Supplementary note: stepwise side-chain replacements in a designed minibinder against RecX from Legionellaceae

The target was the regulatory protein RecX from Legionellaceae, which may be represented here by a single domain.

Target sequence: MNTLIDAAIKYLSNHYCSEKELIRQLERDFSHVPELDAQIHATIARLRELHLINDNRLAESLSARYIHKGNRFIQQILKQKGVKEEVIEQVLEHIEQEEVRALDEARKKLRGFKNEADEAINTKLARFLSGRGFSHATIKTVLKQLSEEQTT

Starting binder sequence: DLEEIEYRLSILRRIFMYALRRRDRRGIRRVMRRIRRIYDDIDDRGGDDDSRRRRILIRILLRRMRKLAQ

Folding the sequences together gives this model.
């Protein structure tokens, strides 16, 4: 193959990947190439110019897919995907607040708990929200909000 | 799901144009095959209007790509 860019474009056509994942794939497939790091850097720069890779948009699409999860879960998915920390921070800042998302999820789950004791419901809701990666502070706020809605 | 599909299609459309300009017929077929697989994988069993609309738009996209590739 005459260029790393042809291999990269082939890989991009078949995979939903970040720049970091693409770099790692090229390092694996072309480990024999002299000055590979420089050639990969040039390849990534060219792909950005062509708008064939965009980690900001990838992170936005992933965060939207997992909007029903807490910020910790979304952050871990984006880190695992190889998205840079500053992009993760920007995405988490711009999506709906964790408390609003958690309240929406809790309300959906609550409808399935009809006829249970209030104390058992709170325990199950806390466990449910924790399993989705919502923070303890968020869970406390949501449970307090739901309790106040039930008494008024 | 739909957000992932929109991102993937946007990248694939750009790869298609890149392949078209370079007369890379294997690249063109590869992209169109991948878009077709995305189309086949979209599940509209629940009667979801967004999924049905997405499948229609992808069908239109593939038709346009076939014309451009000829």
């Amino acid at each position: 193959m005459n260029t790393l860019i042809d291999a990269a474009i082939k890989y991009l056509s078949n995979h939903y990947c970040s720049e970091k994942e693409l770099i790692r794939q090229l390092e694996r497939d072309f480990s024999h190439v002299p000055e590979l790091d420089a050639q990969i850097h040039a390849t990534i720069a060219r792909l950005r110019e062509l708008h064939l890779i965009n980690d900001n948009r990838l992170a936005e699409s992933l965060s939207a897919r997992y909007i029903h999860k807490g910020n910790r879960f979304i952050q871990q998915i984006l880190k695992q995907k190889g998205v840079k920390e500053e992009v993760i921070e920007q995405v988490l800042e711009h999506i709906e607040q964790e408390e609003v998302r958690a309240l929406d999820e809790a309300r959906k789950k609550l409808r399935g708990f009809k006829n249970e004791a209030d104390e058992a419901i709170n325990t199950k809701l806390a466990r449910f929200l924790s399993g989705r990666g919502f923070s303890h502070a968020t869970i406390k706020t949501v449970l307090k909000q739901l309790s106040e809605e039930q008494t008024t | 799901d739909l957000e992932e599909i929109e991102y993937r299609l946007s990248i694939l459309r750009r790869i298609f144009m890149y392949a078209l300009r370079r007369r890379d017929r294997r690249g063109i077929r590869r992209v169109m095959r991948r878009i077709r697989r995305i189309y086949d994988d979209i599940d509209d069993r629940g009667g979801d209007d967004d999924s049905r609309r997405r499948r229609i738009l992808i069908r239109i996209l593939l038709r346009r790509m076939r014309k451009l590739a000829q």

All structures and binding effects described here were computed, not measured, and experiments might show something different.

The first round combined Glu3→Phe and Glu6→Thr, both on the binder's first helix. In the model, the pair left the binder no more or less sticky toward the target than the starting design, which remained the current lead. Glu3 had packed on target Ala64, whereas Phe3 packed on both Ala64 and Arg65 and its backbone formed a hydrogen bond with Ser61. Glu6 had only grazed Arg57, and Thr6 made no lasting contact. Binder Asp1 also came to rest against Arg65. The added contacts at position 3 brought no predicted benefit, and the contacts do not show why.

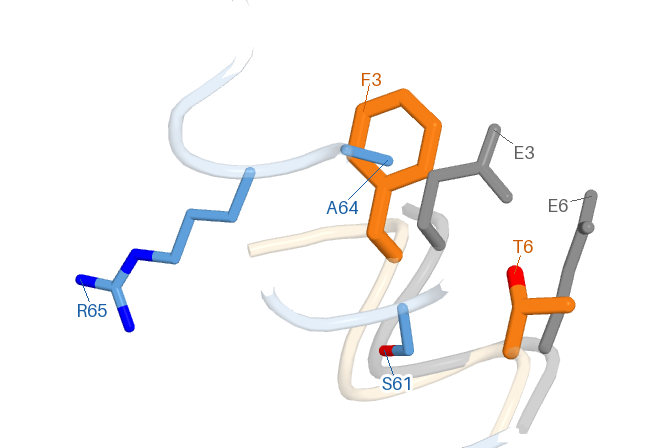
Close-up of Glu3→Phe and Glu6→Thr, with the old side chains in gray, the new ones in orange and target residues Ser61, Ala64 and Arg65 in blue. Throughout, dashed lines are the polar contacts of just the one model drawn; some don't hold up in repeat predictions, and the text doesn't count them.

The next round, again built on the starting design, joined Glu3→Leu with Arg14→Pro, one helical turn beyond the middle of the same contact face. With both made, binding would probably be compromised, and the current lead was kept. Leu3 still packed on Ala64. At position 14, the contact moved from target His51 to Leu52. Binder Arg30 gained a hydrogen bond to Ser13 and packing on Asn14, and Arg34 gained a hydrogen bond to the backbone of Asn14, yet these did not rescue the prediction. Proline tends to disrupt helices, which may have contributed, but the two replacements were not separated.

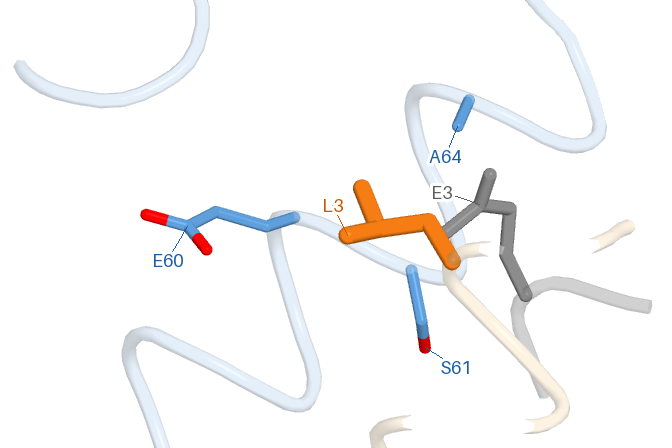
Close-up of Glu3→Leu, with target residues Glu60, Ser61 and Ala64.

Glu3→Lys and Val31→Arg were then introduced together, the second lying on the binder's second helix. The double change was predicted to hurt binding badly, so the starting design stayed in place. Glu3 had packed on Ala64 and Val31 had sat at the edge of contact with Ser13, but the model could not place either new side chain with confidence. Both replacements added positive charge to a binder already rich in arginine, facing a target surface that includes Lys10, Arg57 and Arg65. Charge repulsion is therefore a plausible cause, though neither replacement was tested alone.

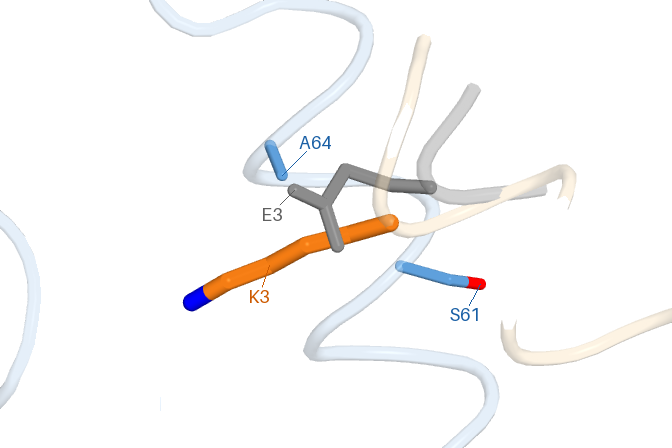
Close-up of Glu3→Lys, with target residues Ser61 and Ala64.

A single replacement, Glu4→Val, followed on the first helix. The variant was compared with the current lead, and its predicted binding was judged better, so it became the new lead. Glu4 had packed on target Tyr16 and formed a salt bridge with Arg65. Val4 gave up the salt bridge but packed on both residues. A compact nonpolar side chain may suit the Tyr16 ring and the carbon-rich part of the Arg65 side chain well enough to outweigh the lost charge pair.

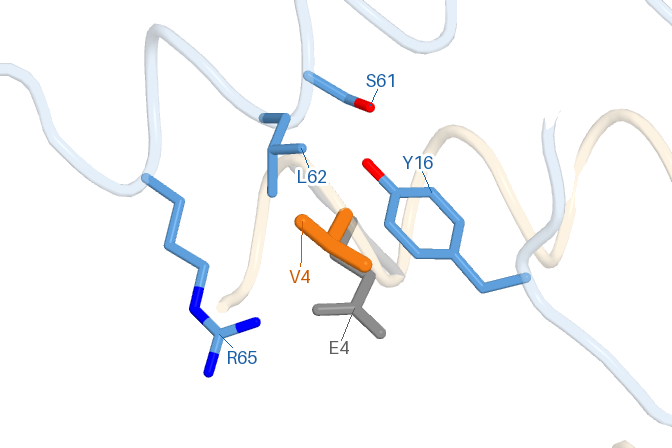
Close-up of Glu4→Val, with target residues Tyr16, Ser61, Leu62 and Arg65.

The new lead was next altered by Val4→Leu. With leucine installed, the binder was expected to prove an inferior one, and Val4 was retained. Leu4 kept the packing on Tyr16 and Arg65 and added Ser61 and Leu62. By contacts alone it should have done at least as well, so they do not explain the result. The extra size of leucine may have carried a cost that a contact list does not reveal.

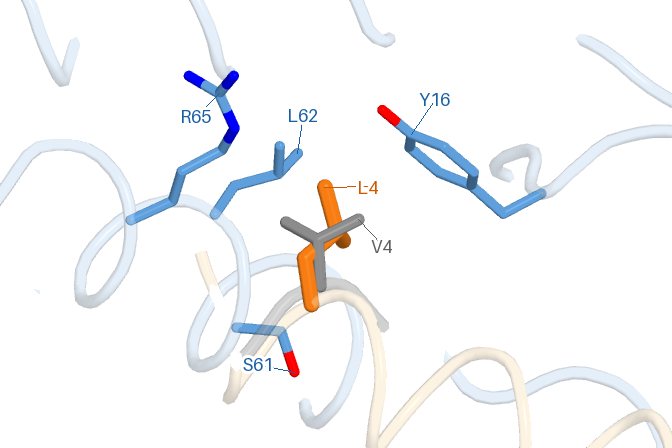
Close-up of Val4→Leu, with target residues Tyr16, Ser61, Leu62 and Arg65.

Position 3 was revisited with Glu3→Ile on the Val4 lead. The model rendered this binder much less sticky toward the target, and the replacement was not carried forward. Ile3 packed on Ala64 just as Glu3 had. The only other recorded difference was that binder Arg30 no longer sat close to the like-charged Lys10, which would not ordinarily be harmful. The contacts therefore leave the large predicted loss unexplained.

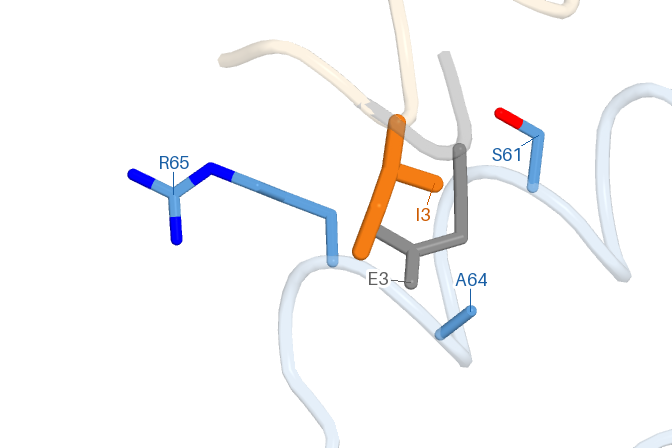
Close-up of Glu3→Ile, with target residues Ser61, Ala64 and Arg65.

In the following round, Val31→His was made on the second helix. Binding would probably be severely compromised by it, and Val31 was kept. Both side chains only skirted target Ser13, so little changed at the site itself. Elsewhere, binder Ser10 lost a hydrogen bond to Arg57, and Arg30 lost its packing on Lys10. Histidine is larger and more polar than valine, and may have disturbed the interface indirectly.

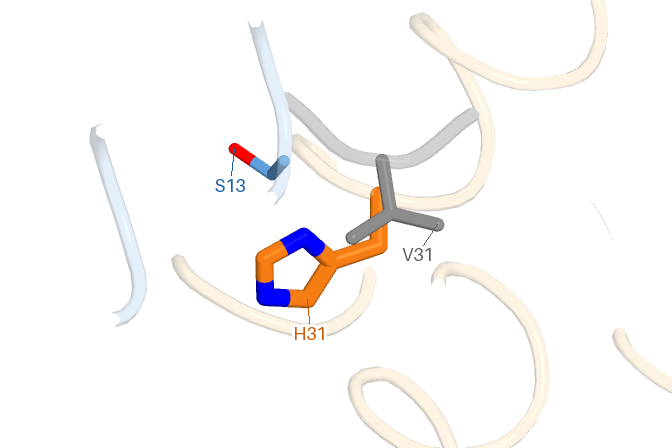
Close-up of Val31→His, with target residue Ser13.

Asp1→Glu, at the binder's leading loop, was paired with Tyr18→Ile, farther along the first helix. The paired change was predicted to hurt binding by a wide margin, and the lead was unchanged. Glu1 preserved the salt bridge that Asp1 had made with Arg65. Tyr18 had packed on target Ile9 and Leu50, while Ile18 packed on Leu52 instead. Arg14 gained packing on Leu52, and Arg30 lost its packing on Ser13. The loss of the broad aromatic ring at position 18 is the likelier cause, but the pairing prevents a firm assignment.

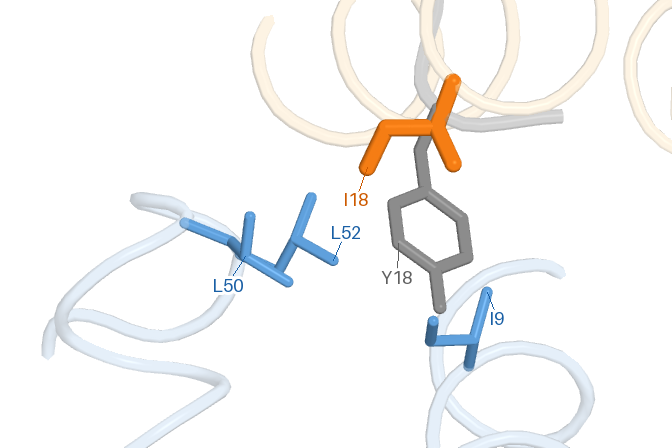
Close-up of Tyr18→Ile, with target residues Ile9, Leu50 and Leu52.

The neighboring replacements Tyr7→Trp and Arg8→Pro were tested together. Scored against the current lead, the variant was judged far worse in predicted binding, and neither was adopted. Tyr7 had packed on Tyr16, Arg57, Leu58 and Ser61; Trp7 met Asn14, His15 and Tyr16. Arg8 had formed a hydrogen bond to the backbone of Ser13 and packed on His15 and Tyr16, whereas Pro8 retained only Tyr16. The whole binder moved in the model, and the contacts of Asp1, Glu3 and Val4 with Arg65, Ala64 and Tyr16, respectively, were lost. Proline cannot replace arginine's charged, hydrogen-bonding side chain, which may explain part of the loss.

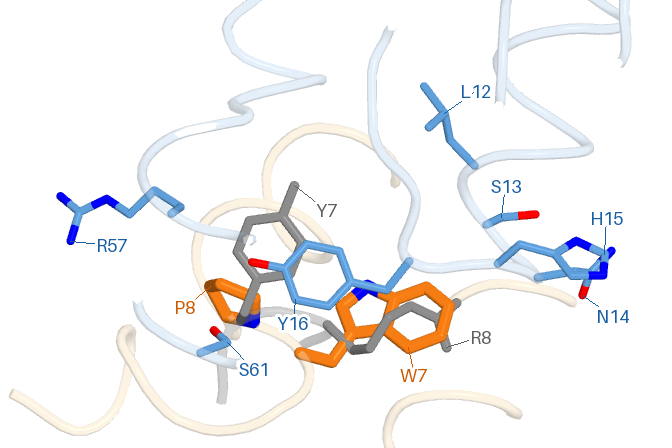
Close-up of Tyr7→Trp and Arg8→Pro, with target residues Leu12, Ser13, Asn14, His15, Tyr16, Arg57 and Ser61.

Glu3→Ser on the first helix was then joined with Arg34→Asn on the second. With both installed, the binder was expected to prove superior, and the pair was carried forward as the new lead. Glu3 had packed on Ala64; the Ser3 side chain instead formed a hydrogen bond to the backbone of Ser61 and packed on that residue. Arg34 had packed on Asn14, while Asn34 formed hydrogen bonds to Asn14 and to the backbone of Ser13. Tyr7 also gained a hydrogen bond to the backbone of Asn54, and Arg8 gained two, to the backbones of Leu12 and His15. Small polar side chains appear well matched to these polar positions, but the gain cannot be divided between the two.

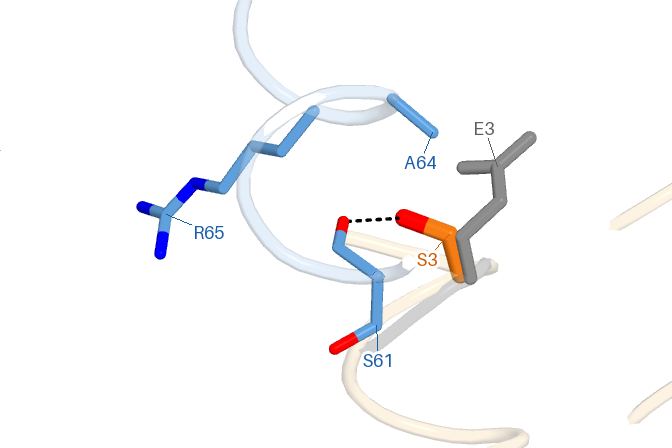
Close-up of Glu3→Ser, with target residues Ser61, Ala64 and Arg65.

On this lead, Tyr7→Lys was made alone. The model rendered the binder far less sticky toward the target, and Tyr7 was kept. Tyr7 had packed on Tyr16, Arg57, Leu58 and Ser61 and held the hydrogen bond to the backbone of Asn54. Lys7 made no lasting contact. The binder shifted, losing the Asp1 salt bridge with Arg65 and both contacts of Ser3 with Ser61. Lysine lacks an aromatic ring and would bring positive charge toward Arg57, a likely reason for the loss.

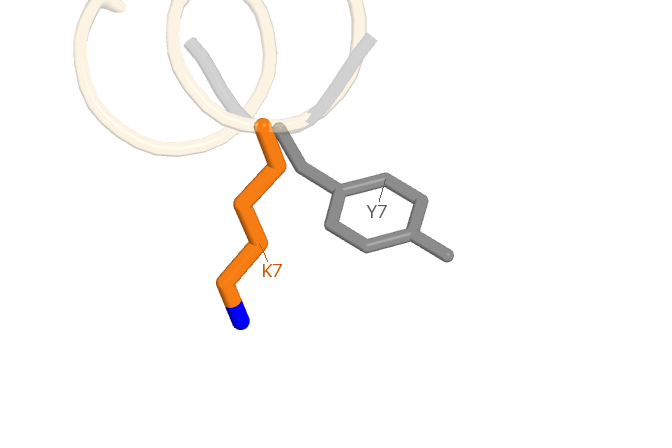
Close-up of Tyr7→Lys, with the old binder laid onto the new pose; no target residue is close enough to be drawn.

The next replacement was Ile15→Phe, in the part of the first helix facing the target's early residues. Binding would probably be strongly compromised, and isoleucine was retained. Ile15 had packed on target Ile9, Leu12 and Ser13, but the model gave no reliable placement for Phe15. The larger, flat ring may not fit the space that isoleucine filled.

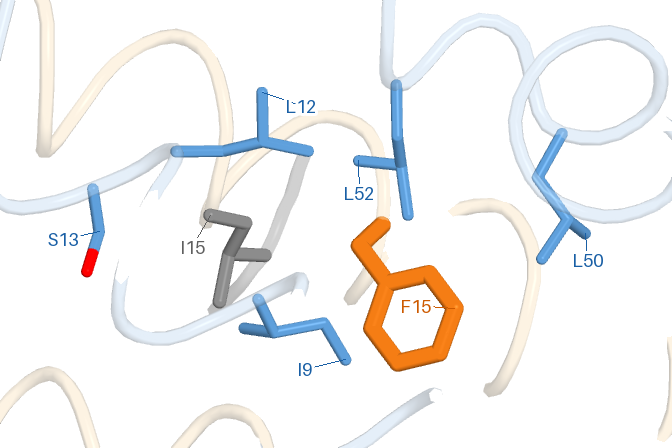
Close-up of Ile15→Phe, with target residues Ile9, Leu12, Ser13, Leu50 and Leu52.

Asp1→Asn and Arg30→Met were combined in the round that followed. Together they were predicted to hurt binding greatly, leaving the lead as it was. Asn1 only brushed Arg65, to which Asp1 had been joined by a salt bridge. Met30 kept the packing on Lys10 and Ser13 while removing a positive charge near Lys10. Ser3 also lost its packing on Ser61. Loss of the negative charge at position 1 is a reasonable explanation, although the replacements were not isolated.

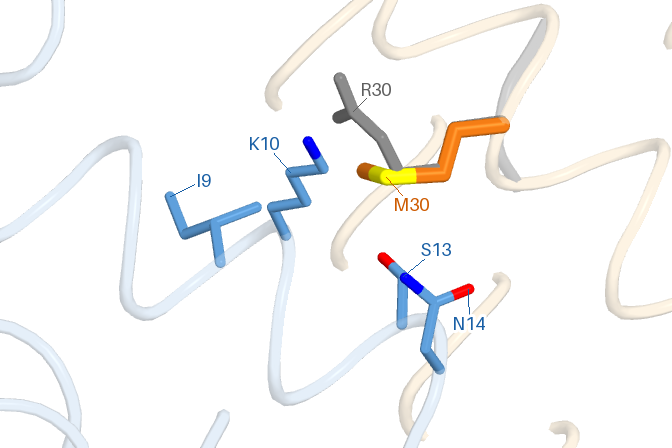
Close-up of Arg30→Met, with target residues Ile9, Lys10, Ser13 and Asn14.

Tyr18→Pro and Arg22→Lys, both on the first helix, were introduced together. The variant was judged much worse than the current lead in predicted binding, and neither was retained. Tyr18 had packed on Ile9 and Leu50, and Arg22 had come only marginally near Asp6. Neither new side chain was placed confidently. Proline removes the aromatic ring and can break a helix, so it is the likelier source of harm, though this remains unproven.

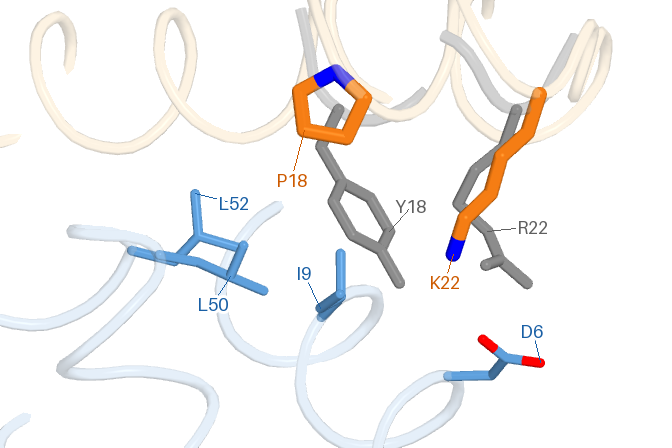
Close-up of Tyr18→Pro and Arg22→Lys, with the variant laid onto the earlier design's pose and target residues Asp6, Ile9, Leu50 and Leu52.

Tyr7→Phe was tested alongside Arg30→Lys. With the two installed, the binder was expected to prove greatly inferior, and the lead stood. Phe7 kept all of tyrosine's packing but, lacking the hydroxyl, lost the hydrogen bond to the backbone of Asn54. Lys30 still packed on Lys10 but no longer on Ser13. Arg8 lost a hydrogen bond to the backbone of His15 and its packing on Tyr16, while Arg14 came close to the like-charged Arg57. The missing hydroxyl may have mattered, but its share cannot be separated from the rest.

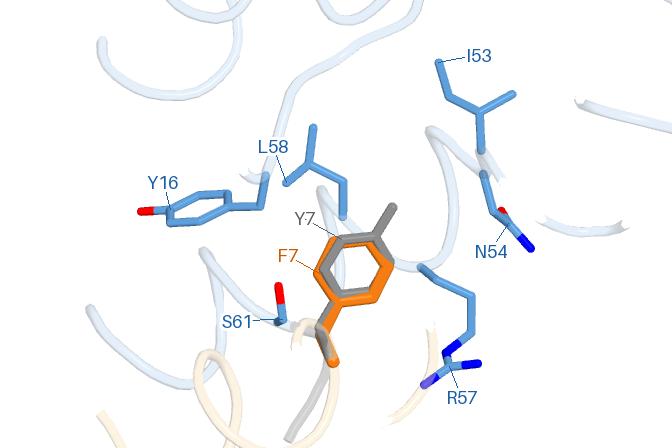
Close-up of Tyr7→Phe, with target residues Tyr16, Ile53, Asn54, Arg57, Leu58 and Ser61.

Ile11→Gln, on the first helix, was then made alone. The model rendered the binder neither more nor less sticky toward the target, and Ile11 stayed. Ile11 had packed on Leu52; the Gln11 side chain formed a hydrogen bond to that residue's backbone instead. Tyr18 gained packing on Leu52, but Tyr7 lost its hydrogen bond to the backbone of Asn54 and Ile15 lost its packing on Ile9. These gains and losses may roughly have balanced.

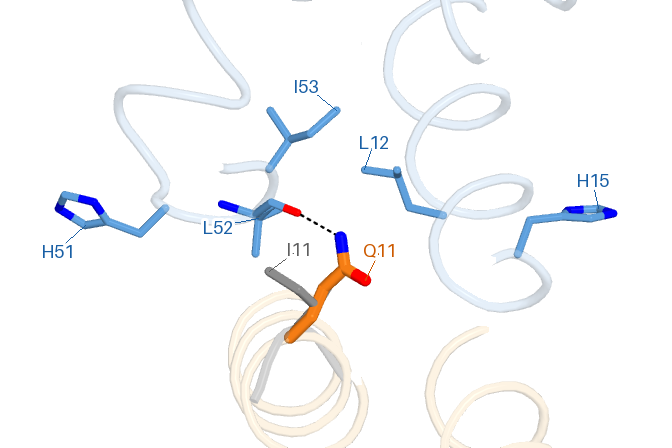
Close-up of Ile11→Gln, with target residues Leu12, His15, His51, Leu52 and Ile53.

The best design overall was therefore the lead carrying Glu3→Ser, Glu4→Val and Arg34→Asn. It was predicted to bind far better than the starting design, and the model placed its interface with confidence.

Final binder sequence: DLSVIEYRLSILRRIFMYALRRRDRRGIRRVMRNIRRIYDDIDDRGGDDDSRRRRILIRILLRRMRKLAQ

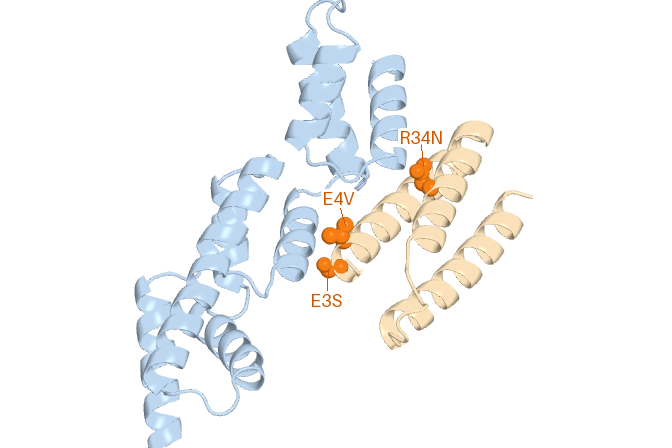
The whole final complex, with the target in pale blue, the binder in pale orange and the side chains that differ from the start shown as orange spheres.

Taken together, the predictions favor a binder whose first helix carries most of the interface. Position 7 wants tyrosine, packed among Tyr16, Arg57, Leu58 and Ser61; lysine alone was strongly disfavored, and tryptophan and phenylalanine fared badly in combinations. Position 15 favors isoleucine over phenylalanine against Ile9, Leu12 and Ser13. Tyrosine at position 18 appears valuable beside Ile9 and Leu50, though both of its replacements were tested in pairs. Position 4 favors compact, nonpolar valine near Tyr16 and Arg65, over both glutamate and leucine. Position 11 is more permissive, accepting either isoleucine or glutamine near Leu52.

Polar contacts complete the pattern. A negative charge at position 1 can pair with Arg65, arginine at position 8 can reach the backbone around Leu12 to His15, and serine at position 3 with asparagine at position 34 did well as a pair. On the second helix, Val31 is better left alone than changed to histidine, and Arg30 has no proven substitute. The predictions advise against lysine at position 7 and isoleucine at position 3. They also urge caution with added positive charge near Lys10, Arg57 and Arg65, and with proline in the first helix, which appeared only in losing combinations.